# Side-chain substitutions in a minibinder against a stress-response A/B barrel protein

The target is a stress-response A/B barrel domain-containing protein. Its binding site combines a helical surface with neighboring strands, and the binder is a miniprotein of 74 residues.

Target sequence: MARIVHVVLFQFKSETPESERKELSQKMLRLKTSCIHPTLHRPYITSSVGGLDNSIEGSQDGFTHAFVVEFESQQDRDYYVRHDPAHKAFVSEAMPRLARAHIVDFVPGEL

Starting binder: QSLEERFADDFRELVKRHESVSDFAKKYKGVDENGELSYAEILEWHSEVDTSGLSPDQQKFHDDLADLLEKFSV

All structures and effects on binding described here come from computation, not from measurement.

At the start, the binder's N-terminal end lies against target Met95 and Leu98, its third helix meets target Lys88 and Val91, and its fourth helix touches target Val81 and Arg82. Each mutant is made from, and compared with, the best design so far, called the incumbent.

## R6A

What happens when Arg6, in the binder's first helix, is cut back to alanine? Predicted binding is essentially unchanged, and the starting design remains the incumbent. Arginine hydrogen-bonds to the backbone of target Ala99, whereas alanine makes no lasting contact. That bond apparently adds little, perhaps because water can satisfy both partners.

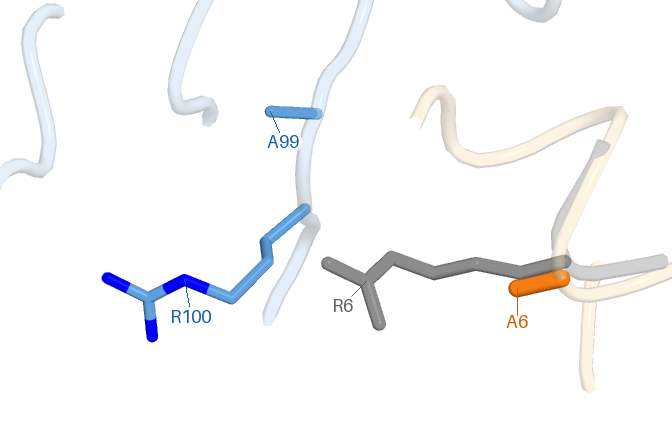
R6A is shown beside target Ala99 and Arg100, with the old side chain gray, the new one orange and target residues blue. Dashes in these pictures mark polar contacts in a single prediction; the discussion ignores those that don't recur across predictions.

## L43T

Does it matter whether position 43, in the binder's third helix, holds leucine or threonine? The modelled interface is about as good either way, so leucine stays. Both rest against target Lys88, which suggests that a smaller, uncharged side chain is enough for this contact.

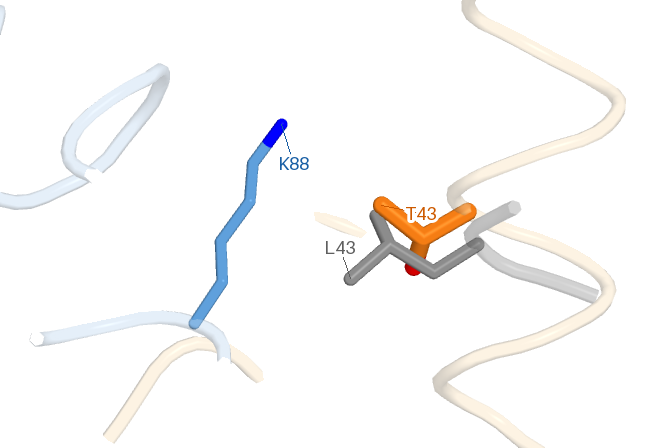
L43T is shown with target Lys88.

## E70Y

How does tyrosine compare with Glu70 in the binder's fourth helix? This mutant is predicted to bind worse and is set aside. Glutamate lies against target Val81 and Arg82 and forms a salt bridge with the arginine. Tyrosine still touches Arg82 but gives up the rest, so either the missing charge or the bulky ring could be responsible.

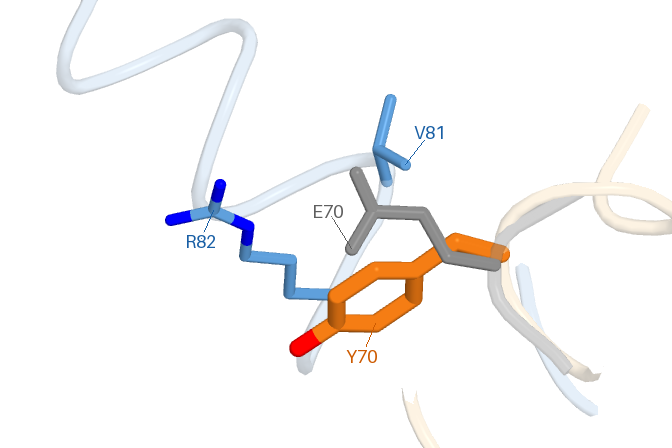
E70Y is shown with target Val81 and Arg82.

## A40L

What if Ala40, in the binder's third helix, grows into leucine? The substitution is predicted to destabilize the complex, and alanine is retained. Alanine only grazes target Ser92, while leucine presses against both Ser92 and Lys88, and binder Val74 gains contact with target Val91. These added contacts do not explain the decline, though leucine may crowd a closely fitting spot.

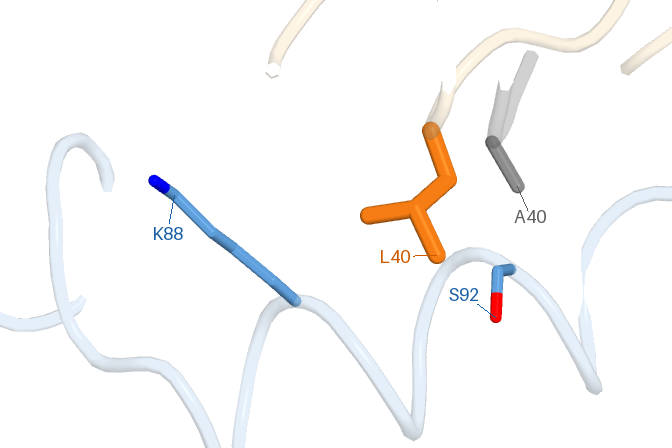
A40L is shown with target Lys88 and Ser92.

## V74F

What does phenylalanine do in place of Val74, the binder's last residue? Predicted binding is far stronger, and this mutant becomes the incumbent. Valine touches Phe10, Ala101 and Ile103 on the target's strands. Phenylalanine keeps these and also reaches target Phe90, Val91 and Ala94 on the helical side, along with Leu98.

The ring probably fills a hydrophobic pocket between helix and sheet, shielding nonpolar surface from water. Binder Leu3 also gains a backbone hydrogen bond with target Ala99, although some other contacts near the binder's N terminus lapse.

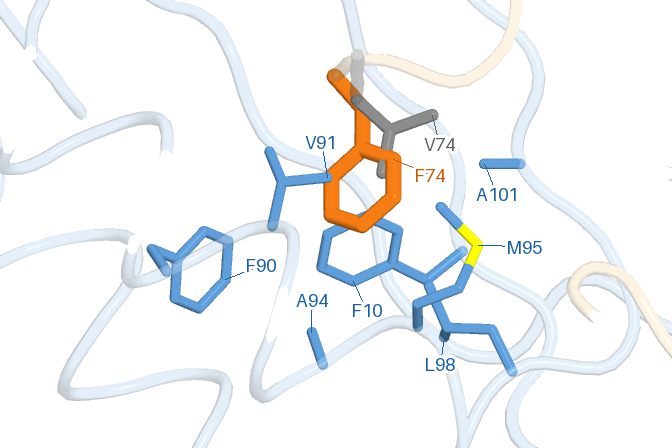
V74F is shown among target Phe10, Phe90, Val91, Ala94, Met95, Leu98 and Ala101.

## E44K/E70D

What follows when binder Glu44 becomes lysine and Glu70 becomes aspartate? The modelled interface improves, and both substitutions are carried forward. Position 44, in the third helix, has no persistent target contact before or after. Asp70 stays against target Val81 and Arg82 without the salt bridge, and the backbone of binder Phe74 gains a hydrogen bond to target Tyr80. Neither substitution can be credited alone, but the bridge appears dispensable.

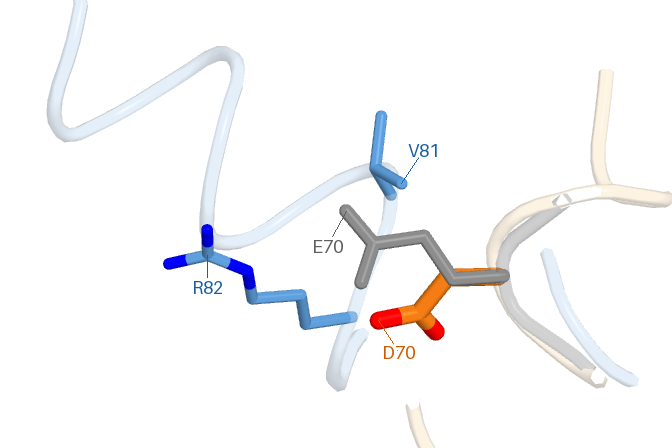
E70D is shown with target Val81 and Arg82.

## F74I

How does isoleucine, another hydrophobic residue, compare with binder Phe74? The mutant is expected to be a much weaker binder, so phenylalanine stays. Isoleucine retains target Phe10, Leu98, Ala101 and Ile103, but loses Phe90, Val91, Ala94 and the hydrogen bond to Tyr80. Like valine, it branches close to the backbone and seems too short to span the pocket.

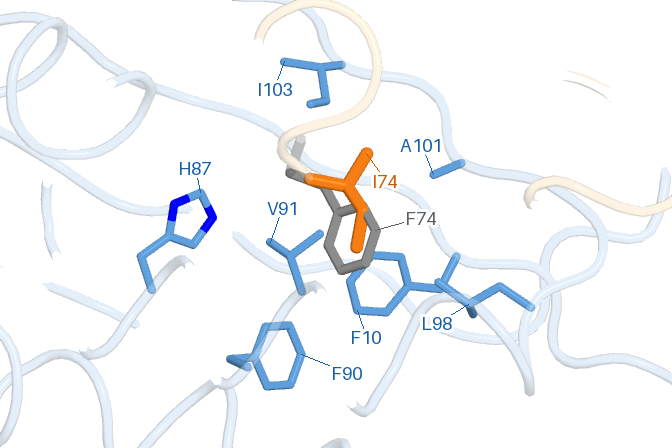
F74I is shown among target Phe10, His87, Phe90, Val91, Leu98, Ala101 and Ile103.

## W45K

What comes of exchanging Trp45, in the binder's third helix, for lysine? This is predicted to stabilize the complex, and Lys45 joins the incumbent. Neither residue keeps in contact with the target, though binder Ser73 now touches target Val91. The contacts offer no direct explanation; lysine may suit the binder's own surface better or subtly shift its helices.

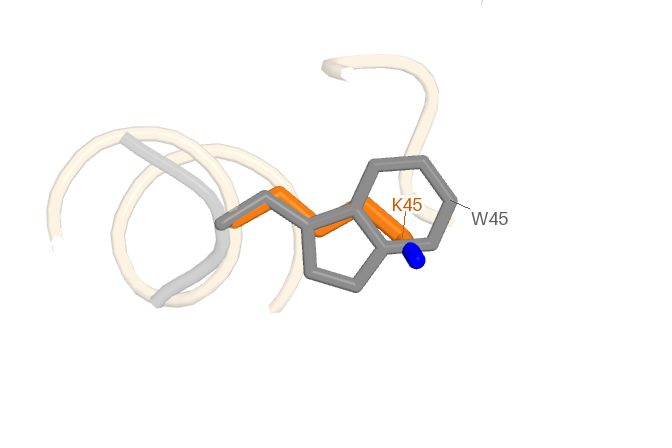
W45K is shown with no target residue near enough to draw.

## L43A/S73K

How does the binder fare with alanine for Leu43 and lysine for Ser73 in its tail? Predicted binding is weaker, and neither substitution is kept. Ala43 no longer reaches target Lys88. Lys73 keeps target Val91, adds His87 and hydrogen-bonds to the backbones of Val81 and Arg82, but brings its positive charge near target Lys88. Repulsion, lost packing or both may outweigh the new bonds.

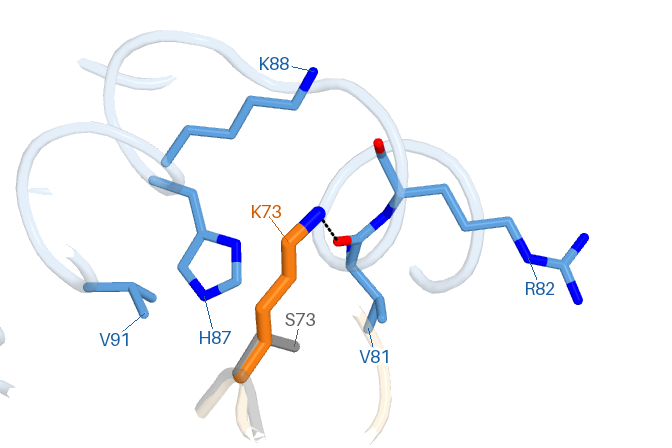
S73K is shown with target Val81, Arg82, His87, Lys88 and Val91.

## S73Y

And if binder Ser73 alone changes, this time to tyrosine? The modelled interface deteriorates sharply, so serine remains. Tyrosine leaves target Val91 for His6, Val81 and Ile103. Meanwhile, backbone hydrogen bonds disappear between binder Phe74 and target His6, and between binder Leu3 and target Ala99. A second ring beside the pocket plausibly disturbs how the binder sits.

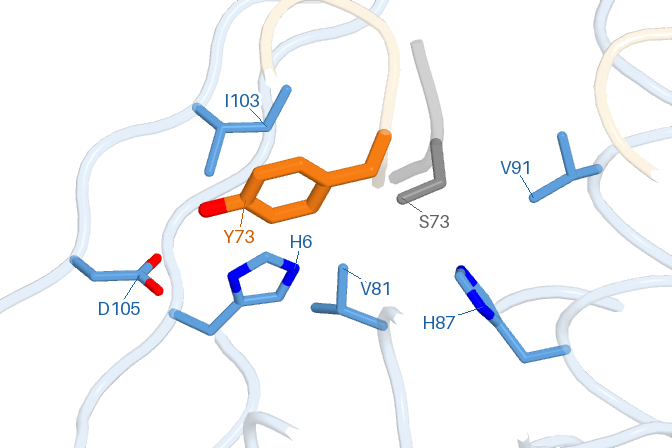
S73Y is shown with target His6, Val81, His87, Val91, Ile103 and Asp105.

## L3F/Y39S

What results when binder Leu3 becomes phenylalanine while Tyr39 becomes serine? The pair is predicted to bind far worse, and the incumbent stands. In the first helix, Phe3 spreads onto target Ala99 and Ala101 but loses the backbone hydrogen bond with Ala99. In the third, Tyr39 covers target Val91 and Met95, whereas serine scarcely reaches Met95. Uncovering that hydrophobic patch is a likely cost, although the two effects cannot be separated.

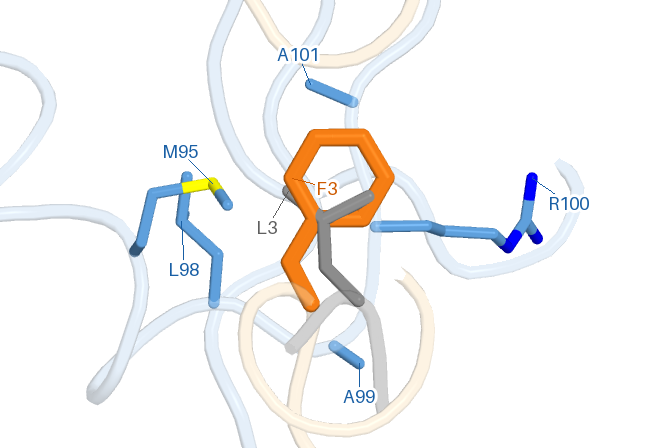
L3F is shown with target Met95, Leu98, Ala99, Arg100 and Ala101.

## V21T/K45W

What if Val21, in a binder loop, becomes threonine and Lys45 returns to tryptophan? The result is expected to be a weaker binder and is not kept. Neither position engages the target steadily, yet binder Ser73 loses target Val91. This mirrors W45K, so the restored tryptophan may account for the decline, leaving the effect of Thr21 unknown.

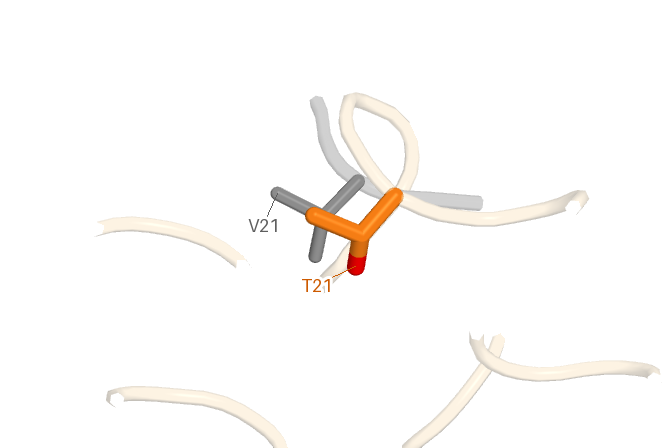
V21T is shown with no target residue near enough to draw.

## A40R/F74R

How does the complex respond to arginine in place of both binder Ala40 and Phe74? Predicted binding is far weaker, and the incumbent is unchanged. The mutant cannot be placed reliably on the target, so its contacts are unknown. Replacing the pocket-filling ring with a charged group is probably costly, but arginine could also crowd target Ser92, where Ala40 rests.

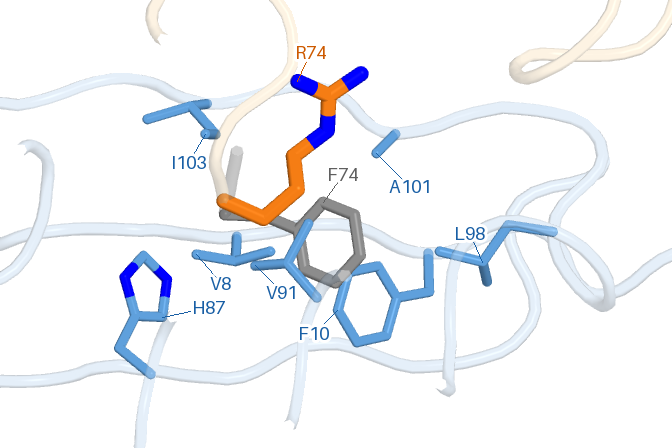
F74R is shown with target Val8, Phe10, His87, Val91, Leu98, Ala101 and Ile103.

## Y39I

What is the effect of isoleucine at binder Tyr39? It is predicted to destabilize the complex greatly, so tyrosine is retained. Isoleucine still touches target Val91 and Met95 and adds Ser92. However, binder Ala40 loses target Ser92, binder Asp70 loses target Val81, and binder Leu3 loses its hydrogen bond with target Ala99. The flat ring may seat the helix in a way that a branched side chain cannot.

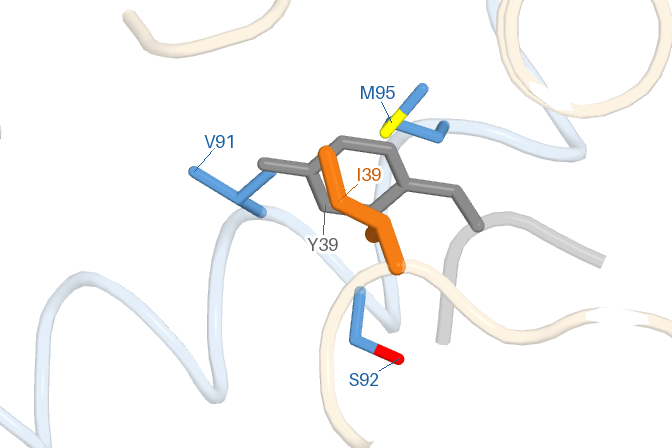
Y39I is shown with target Val91, Ser92 and Met95.

## L43E

What happens when binder Leu43 becomes glutamate, next to target Lys88? The modelled interface deteriorates markedly, and leucine stays. Glutamate keeps the contact and adds a salt bridge to that lysine. Binder Asp70 also pairs with target Arg82, while binder Ser73 loses target Val91. Since neutral threonine is tolerated here in the starting design, the cost of stripping water from a charge may exceed what the bridge returns.

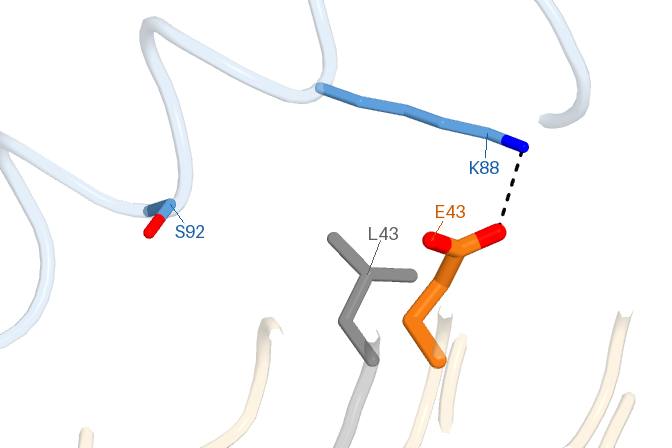
L43E is shown with target Lys88 and Ser92.

## E4N

How does asparagine compare with Glu4 in the binder's first helix? The mutant is predicted to bind much worse and is set aside. Both residues touch target Met95, so the local contact does not explain the difference. Elsewhere, some contacts form, but binder Leu3 loses its hydrogen bond with target Ala99, and binder Asp70 and Ser73 lose packing against target Arg82 and Val91, respectively. Glutamate generally suits the first turn of a helix better than asparagine, so it may help hold this end in place.

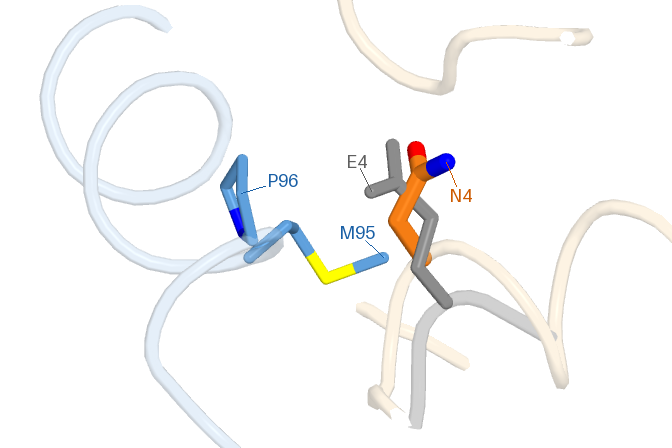
E4N is shown with target Met95 and Pro96.

## What this target wants from a binder

The best design of the series is E44K/W45K/E70D/V74F, which is predicted to bind far better than the start.

Its sequence: QSLEERFADDFRELVKRHESVSDFAKKYKGVDENGELSYAEILKKHSEVDTSGLSPDQQKFHDDLADLLDKFSF

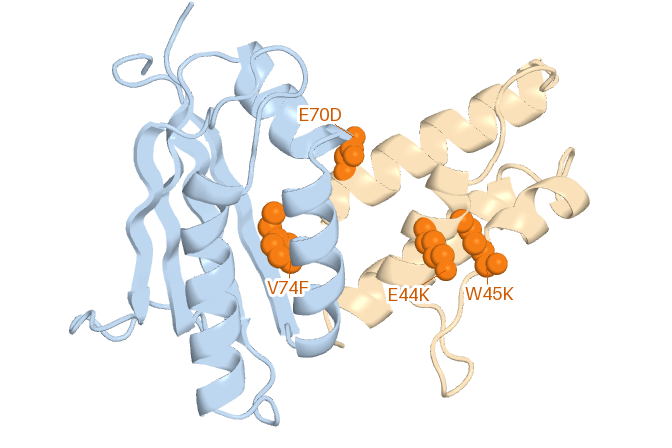
The whole final complex is shown with the target pale blue, the binder pale orange and side chains that differ from the start as orange spheres.

Above all, the predictions favor phenylalanine at binder position 74, spanning the pocket from target Phe10 and Ile103 to Phe90 and Ala94. They also favor an aromatic Tyr39 on the binder over target Val91 and Met95. At the binder's N-terminal end, the preferred design keeps Glu4 and Leu3, whose backbone bonds to target Leu98 and Ala99, although leucine's own contribution is never isolated.

Around these anchors, the models prefer small residues at binder positions 40 and 73, and an uncharged side chain at 43 that reaches target Lys88. Lysine is favored over tryptophan at binder position 45, away from the interface, while Asp70 and Lys44 are supported only as a pair.

The predictions argue against short branched residues or, probably, charge in the pocket, against bulk at binder positions 40, 70 and 73, and against glutamate at 43. An extra hydrogen bond or salt bridge is no assurance of stronger predicted binding here, where a close hydrophobic fit appears to matter more.